# Side-chain replacements in a nanobody against a Methylobacterium CAP domain

The target is a CAP domain-containing protein from an unclassified Methylobacterium. The site combines helical and loop residues, many of them polar, so a binder must find nonpolar contact there without leaving buried polar groups unpaired. All structures and effects described here come from computation, not experiment.

Target sequence: MPYSAARRLKAFAAYGLFALALAGCGTPTLIESAGPVSPVILDENAAAAAISRYRAQHGLGPVTVDAGLVTAAAFQAGNNARTGQLSHEVGGSFTARMASAGLGRSWSAENLSAGSETFDQVLARWKASPEHNKNMLIPQIRRIGIARVDAPGTRYKRFWALVMAGG

Starting nanobody: QVQLVESGGGLVQAGGSLRLSCAASGSTSSIDAMGWYRQAPGKQRDFLAVIRRDGSAYYADSVKGRFTISRDNAKNTAYLQMNSLKVEDTAVYYCAAKTRNNGYFSYWGQGTQVTVSS

Predicted starting complex, target first:
Amino acid sequence: MPYSAARRLKAFAAYGLFALALAGCGTPTLIESAGPVSPVILDENAAAAAISRYRAQHGLGPVTVDAGLVTAAAFQAGNNARTGQLSHEVGGSFTARMASAGLGRSWSAENLSAGSETFDQVLARWKASPEHNKNMLIPQIRRIGIARVDAPGTRYKRFWALVMAGG
Amino acid sequence: QVQLVESGGGLVQAGGSLRLSCAASGSTSSIDAMGWYRQAPGKQRDFLAVIRRDGSAYYADSVKGRFTISRDNAKNTAYLQMNSLKVEDTAVYYCAAKTRNNGYFSYWGQGTQVTVSS
Repeated sequence: MPYSAARRLKAFAAYGLFALALAGCGTPTLIESAGPVSPVILDENAAAAAISRYRAQHGLGPVTVDAGLVTAAAFQAGNNARTGQLSHEVGGSFTARMASAGLGRSWSAENLSAGSETFDQVLARWKASPEHNKNMLIPQIRRIGIARVDAPGTRYKRFWALVMAGG
Repeated sequence: QVQLVESGGGLVQAGGSLRLSCAASGSTSSIDAMGWYRQAPGKQRDFLAVIRRDGSAYYADSVKGRFTISRDNAKNTAYLQMNSLKVEDTAVYYCAAKTRNNGYFSYWGQGTQVTVSS
């Protein structure tokens, strides 16, 4: 299920996260351990090219891979994989995570998803989700990082994060 | 605040040409990009072409080489020249526009029918 948060770091506006579908059998106060996790090697440049083609359809400029944003994406995908939760808040708020990584000085956004087996599938899901779609089309975004971390012991098995930032 | 009105649709023979127009009115100084989409019955709306205020354009692969988008900024009008039309080009054609501060098309016309007969 795709899950979206967008933050305008310069405005410091806090957006509430909606996690209704993930309130299943676990306790609300505990991070449930998901067992072992496996980061997945992705073709990040291919993902950036696909997002850039999509942005060009909307008259927007391209995006390129940023190593710091890949690290930030891997951090959140990993947090979600280890807990089995699709959340922007596990491991710290998006704003705090970006500030700690030295990435919090421009426009930024984060798209999350779980379950999809391929980048093409997750991209299609983000395009069909209004908030995730809006994030990918923010005019000021120039850089991205994409990561997938697998957690076979969880309901979702696969956790994706896309972190986007201005230049 | 922005209204878009398409014109130039109609019935055309396969292999023929049509030129669609999209006139923008209202708060048109905010428009950054204008584009064309189409929708056949029972199908999703398909992207065709987009043009920015500076005249740079981007096309869907399916129409590249047959369709040309252009704009006249003084008239706040975008055009779609459609050549070598095929029966599968039959659809309602929609004009769309976006502002500089928005990454997606937020203004849409009512559509104009294009029917290509064999």

Residues are numbered sequentially along each chain, not by an antibody scheme. Initially, the binder's framework residue Phe47 and CDR2 residue Val50 rest against target Gln57. Binder Tyr58, also in CDR2, lies on target Ala56 and Gln57, and Phe105 of CDR3 meets target His58.

## Trial 1: Arg100→Ile

Checked in silico, Arg100→Ile looks like an upgrade on the starting design and is kept. Both side chains at this CDR3 position only graze target Pro139. The replacement removes a flexible, charged group from the edge of the interface, but the contacts do not explain the gain.

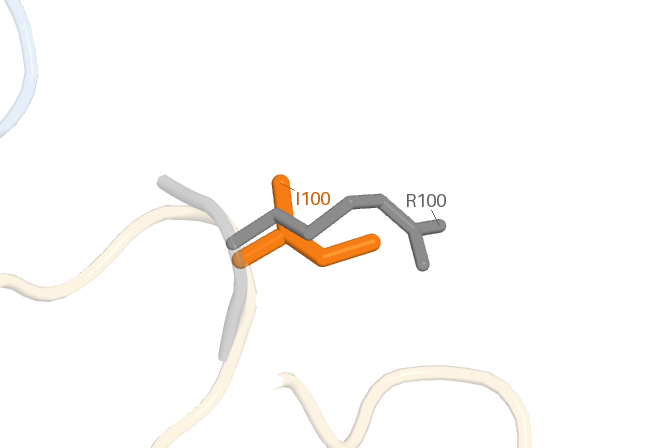
Arg100→Ile, with no target residue near enough to draw; close-ups show old side chains in gray, new ones in orange and target residues in blue. In every panel, a dashed line is a polar contact in that particular model; the text counts only contacts that most of the models share.

## Trial 2: Val50→Tyr/Tyr58→Met/Phe105→Gln

With the best design so far as the baseline, Val50→Tyr/Tyr58→Met/Phe105→Gln sharply lowers predicted affinity and is discarded. The original side chains cover target Ala56, Gln57 and His58, whereas the variant cannot be placed reliably. It loses two aromatic rings and adds bulk at binder position 50, so no single cause can be assigned.

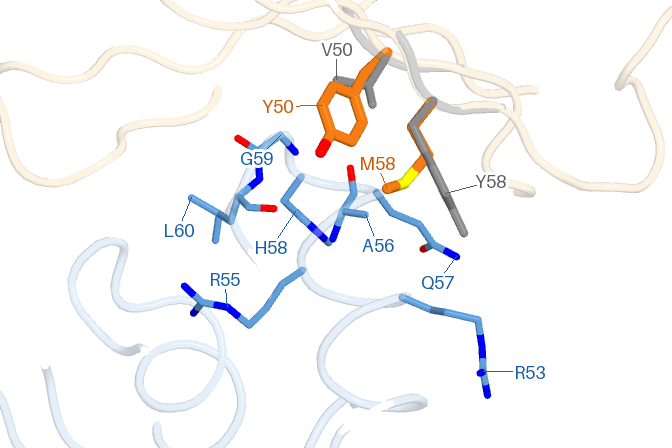
Tyr58→Met and Val50→Tyr, overlaid on the earlier pose near target Ala56, Gln57 and Gly59.

## Trial 3: Phe105→Leu

The computed effect of Phe105→Leu on binding is strongly unfavorable, and phenylalanine stays. Its contact with target His58 gives way to an uncertain binding mode. Leucine is also hydrophobic, which suggests that the size or flat face of the ring matters beside the histidine.

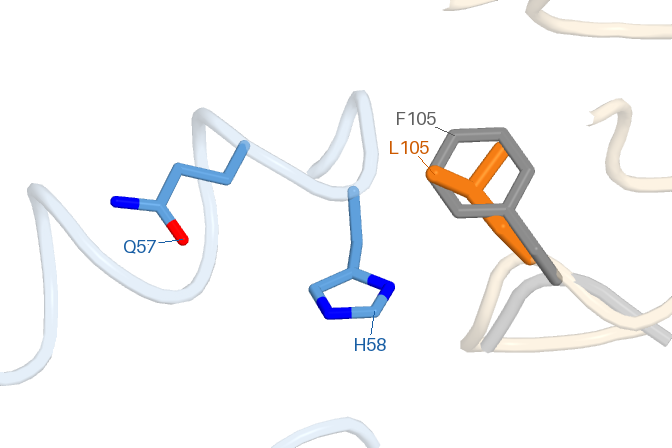
Phe105→Leu with target Gln57 and His58.

## Trial 4: Tyr58→Ser

Tyr58→Ser likely gives a far poorer binder than the best design so far and is not adopted. The tyrosine spans target Ala56 and Gln57, while the serine variant has no dependable pose. Serine keeps a hydroxyl but is probably too short to cover this helical surface.

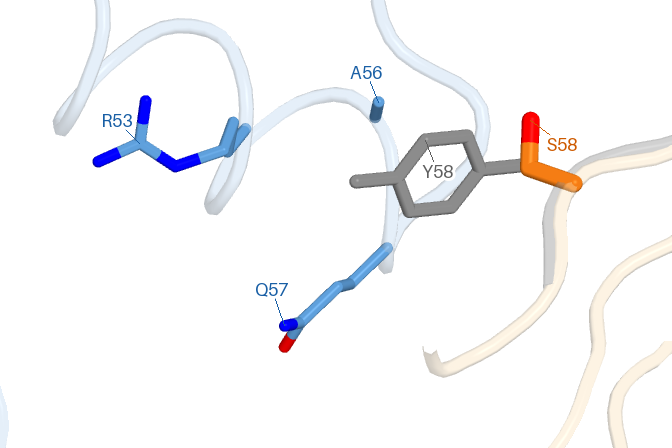
Tyr58→Ser, overlaid on the earlier pose beside target Arg53, Ala56 and Gln57.

## Trial 5: Lys98→Arg

Set against the best design so far, Lys98→Arg shows superior modelled binding and is carried forward. The CDR3 lysine simply leans on target His58. Arginine hydrogen-bonds to the backbone of target His58 and Gly59 and contacts Leu60, while binder Val50 gains contact with Gly59. The charge is unchanged, so the benefit plausibly comes from the guanidinium group, whose spread of donors suits neighboring backbone carbonyls.

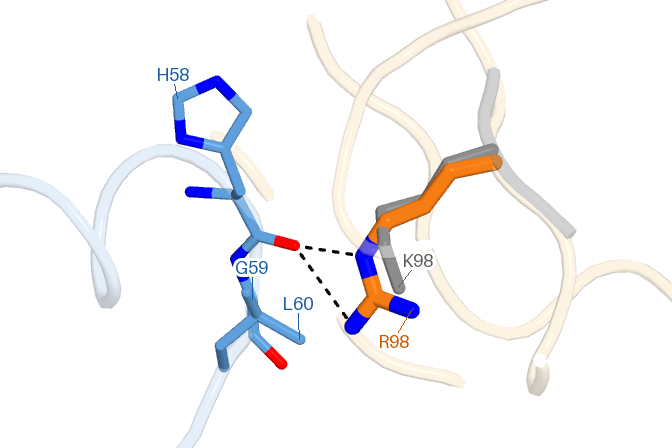
Lys98→Arg with target His58, Gly59 and Leu60.

## Trial 6: Tyr58→Ser

With Tyr58→Ser, now made alongside binder Arg98, predicted association deteriorates severely, and tyrosine is retained. Packing on target Ala56 and Gln57 is again exchanged for an unresolved pose. The arginine's hydrogen bonds apparently cannot make up for the missing ring.

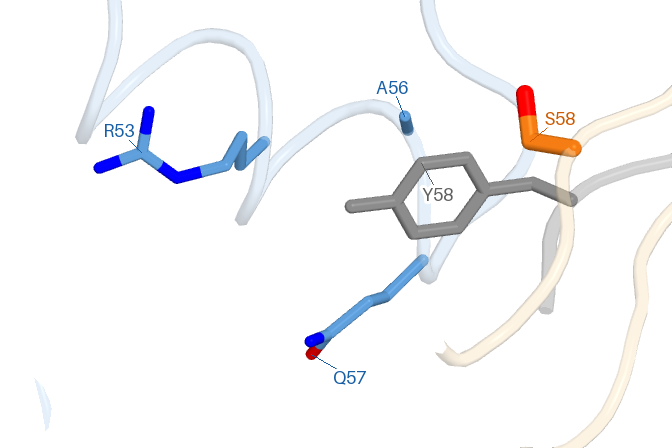
Tyr58→Ser with target Arg53, Ala56 and Gln57.

## Trial 7: Thr99→Ser/Ile100→Tyr/Tyr104→Ile

Thr99→Ser/Ile100→Tyr/Tyr104→Ile looks like an improvement in the model, and all three CDR3 replacements are kept. Binder position 99 has no persistent target contact before or after, and position 100 still just brushes target Pro139. Binder Tyr104 rests on target Lys134, whereas Ile104 rests on Leu137, a natural aliphatic pairing. The backbone of binder Gly103 also gains a hydrogen bond to target His58. The loop may be better seated, but the credit cannot be divided among the replacements.

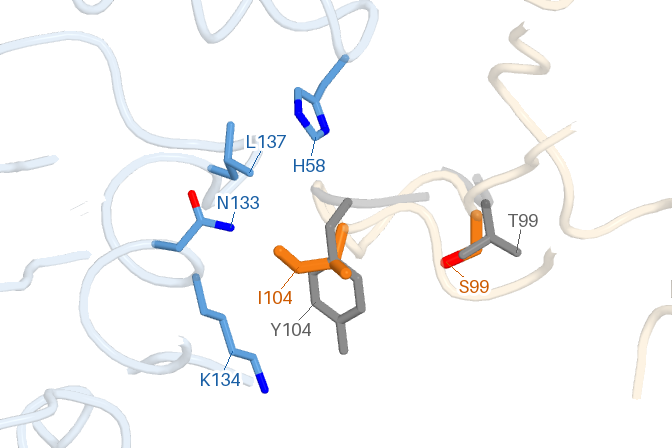
Tyr104→Ile and Thr99→Ser with target His58, Lys134 and Leu137.

## Trial 8: Tyr58→Met

Relative to the best design so far, Tyr58→Met greatly reduces expected affinity and is dropped. Methionine is long and nonpolar, yet no credible arrangement succeeds the tyrosine's contact with target Ala56 and Gln57. Taken with the serine results, this points to a need for a broad, rigid ring.

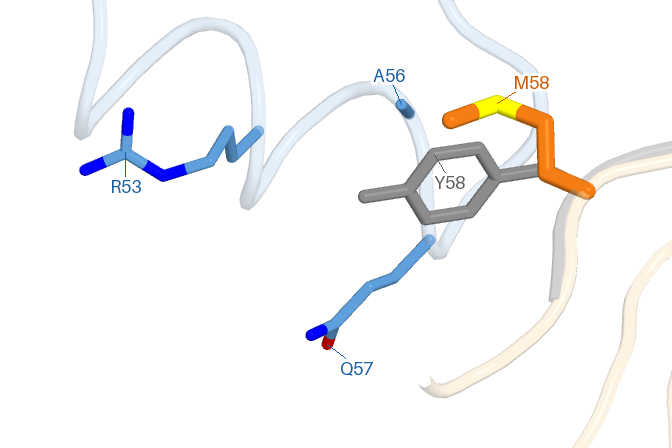
Tyr58→Met, overlaid on the earlier pose beside target Arg53, Ala56 and Gln57.

## Trial 9: Arg98→Ile/Asn102→Arg/Phe105→Pro

The predicted effect of Arg98→Ile/Asn102→Arg/Phe105→Pro is highly unfavorable, so none is kept. No trustworthy pose emerges. Isoleucine cannot supply the arginine's hydrogen bonds to target His58 and Gly59, and proline removes the ring on His58 while constraining the CDR3 backbone. Binder Asn102 has only marginal contact with target Pro139. Any of the three changes could contribute.

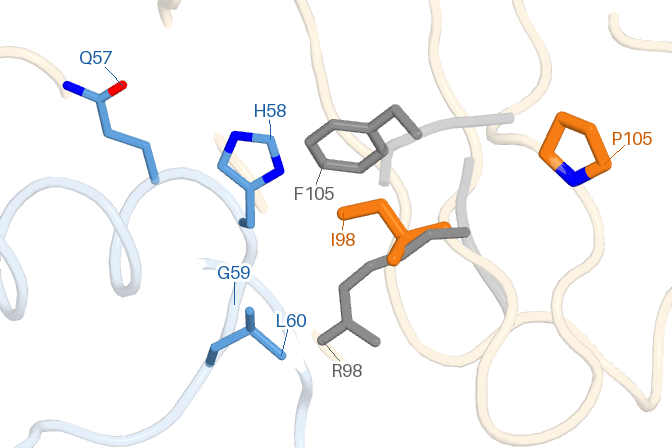
Arg98→Ile and Phe105→Pro, overlaid on the earlier pose near target His58, Gly59 and Leu60.

## Trial 10: Arg52→Tyr/Tyr100→Met/Asn101→Arg

Arg52→Tyr/Tyr100→Met/Asn101→Arg is expected to bind much more weakly than the best design so far and is set aside. Beforehand, CDR2 residue Arg52 lies against target Gly59, binder Tyr100 and Asn101 skim target Pro139, and Asn101 also skims Gln140. Afterwards, the binder's position is uncertain. Arg52 has the firmest contact of the three, but this trial does not isolate it.

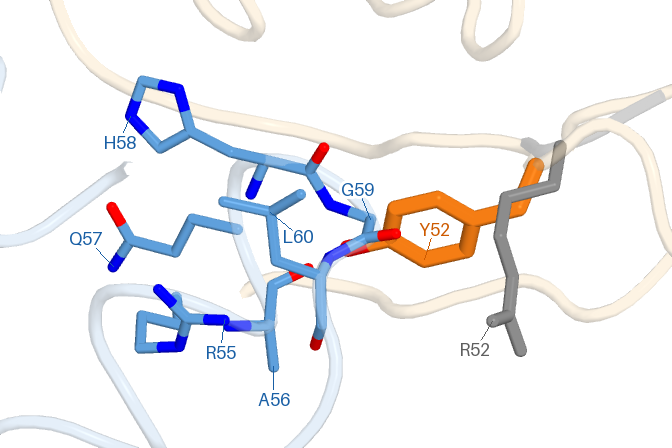
Arg52→Tyr, overlaid on the earlier pose near target His58, Gly59 and Leu60.

## Trial 11: Val50→Ile

Against the best design so far, Val50→Ile has markedly inferior computed binding, and valine remains. Valine fits against target Gln57 and Gly59, but one added carbon leaves the complex poorly defined. The space is probably tight, which would also disfavor the tyrosine of trial 2.

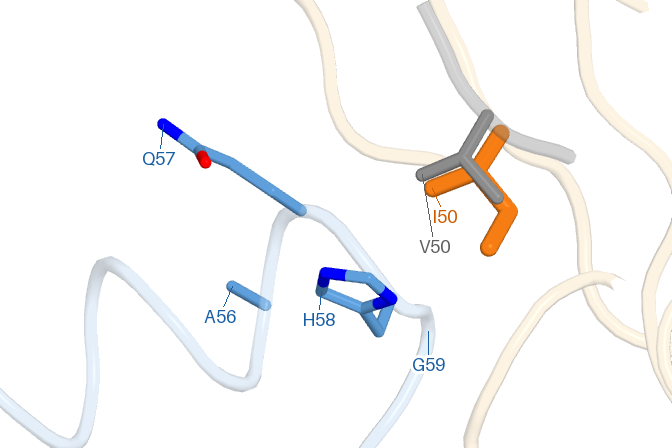
Val50→Ile with target Ala56, Gln57, His58 and Gly59.

## Trial 12: Ala33→Tyr

With Ala33→Tyr, modelled association seems to worsen greatly, and the replacement is rejected. This CDR1 alanine only lightly touches target His58, and the tyrosine variant finds no convincing orientation. A large ring may crowd the target segment that CDR2 and CDR3 already hold.

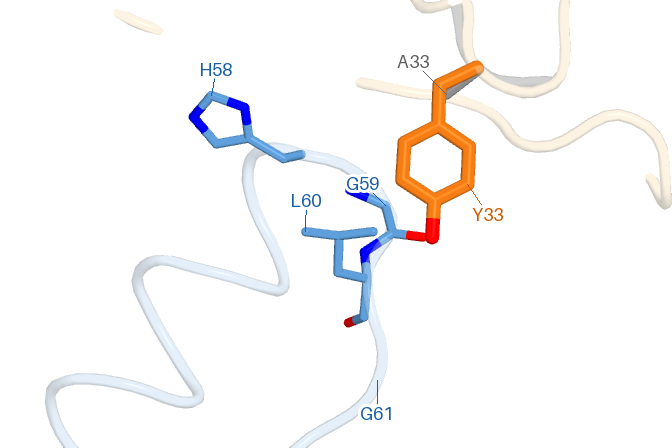
Ala33→Tyr, overlaid on the earlier pose near target His58, Gly59 and Leu60.

## Trial 13: Arg52→Tyr

Tested alone in silico, Arg52→Tyr looks like a major downgrade, so arginine stays. Its packing on target Gly59 is replaced by an indeterminate pose, and this change alone could account for trial 10. Glycine leaves the target backbone exposed, and a flexible arginine may follow that surface better than a rigid ring can.

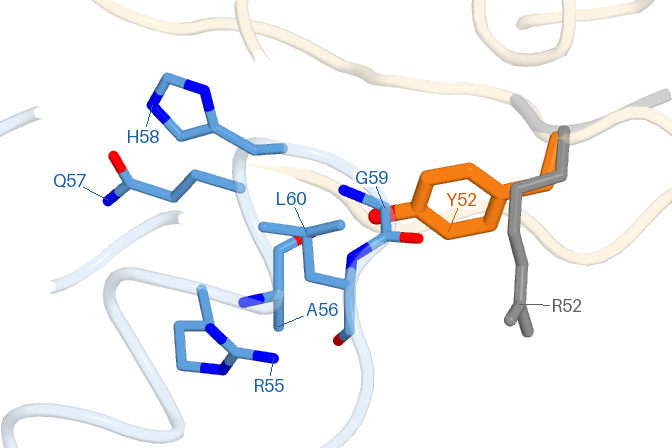
Arg52→Tyr, overlaid on the earlier pose beside target Gln57, His58 and Gly59.

## Trial 14: Ile104→Val

Taking the best design so far as the baseline, Ile104→Val raises predicted affinity and is retained. Isoleucine contacts target Leu137, while valine contacts both Leu137 and Lys134. The smaller branched side chain may settle more closely on this helix, reaching the residues that tyrosine and isoleucine each meet separately.

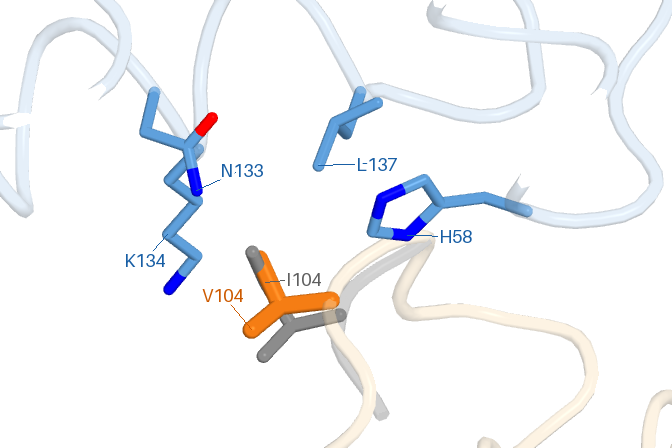
Ile104→Val with target Asn133, Lys134 and Leu137.

## Trial 15: Arg98→Ser

The calculated effect of Arg98→Ser on binding is very unfavorable, and arginine is preserved. Arginine bonds to the backbone of target His58 and Gly59 and touches Leu60, whereas the serine variant yields no reliable complex. Serine can donate a hydrogen bond but presumably falls short of this backbone. The lysine and isoleucine variants are likewise consistent with a need for both reach and several donors.

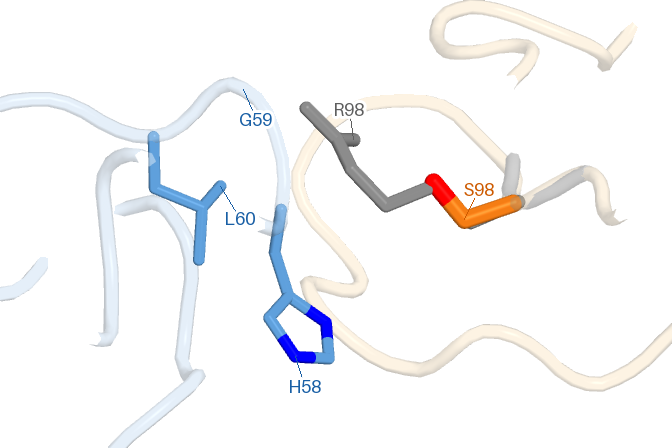
Arg98→Ser, overlaid on the earlier pose near target His58, Gly59 and Leu60.

## What the target favors

The best design overall comes from trial 14 and differs from the start by Lys98→Arg/Thr99→Ser/Arg100→Tyr/Tyr104→Val. It is predicted to bind far better, with a confidently modelled interface.

Final nanobody: QVQLVESGGGLVQAGGSLRLSCAASGSTSSIDAMGWYRQAPGKQRDFLAVIRRDGSAYYADSVKGRFTISRDNAKNTAYLQMNSLKVEDTAVYYCAARSYNNGVFSYWGQGTQVTVSS

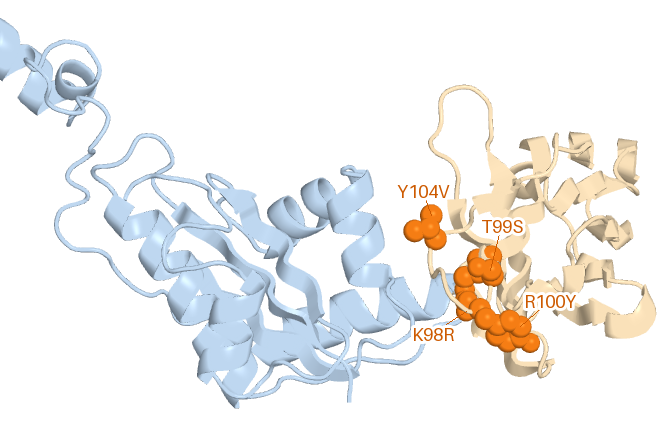
The final complex, with the target in pale blue, the binder in pale orange and side chains that differ from the start as orange spheres.

The predictions favor a binder that surrounds target Ala56 through Leu60. On the binder, they call for aromatic rings at Tyr58, over target Ala56 and Gln57, and at Phe105, against target His58. Binder Phe47 also covers Gln57 but is never varied. Arginine is preferred at binder position 98 to hydrogen-bond to the target backbone, and at position 52 to lie on target Gly59.

Compact side chains suit binder positions 33, 50 and 104, with Val104 bridging target Lys134 and Leu137. Beside it, the backbone of binder Gly103 hydrogen-bonds to target His58 and to the backbone of Leu137. Binder positions 99 and 100 contribute little direct contact. The predictions argue against replacing either tested ring with a nonaromatic side chain, shortening Arg98, putting tyrosine at position 52, or adding bulk at positions 33 and 50.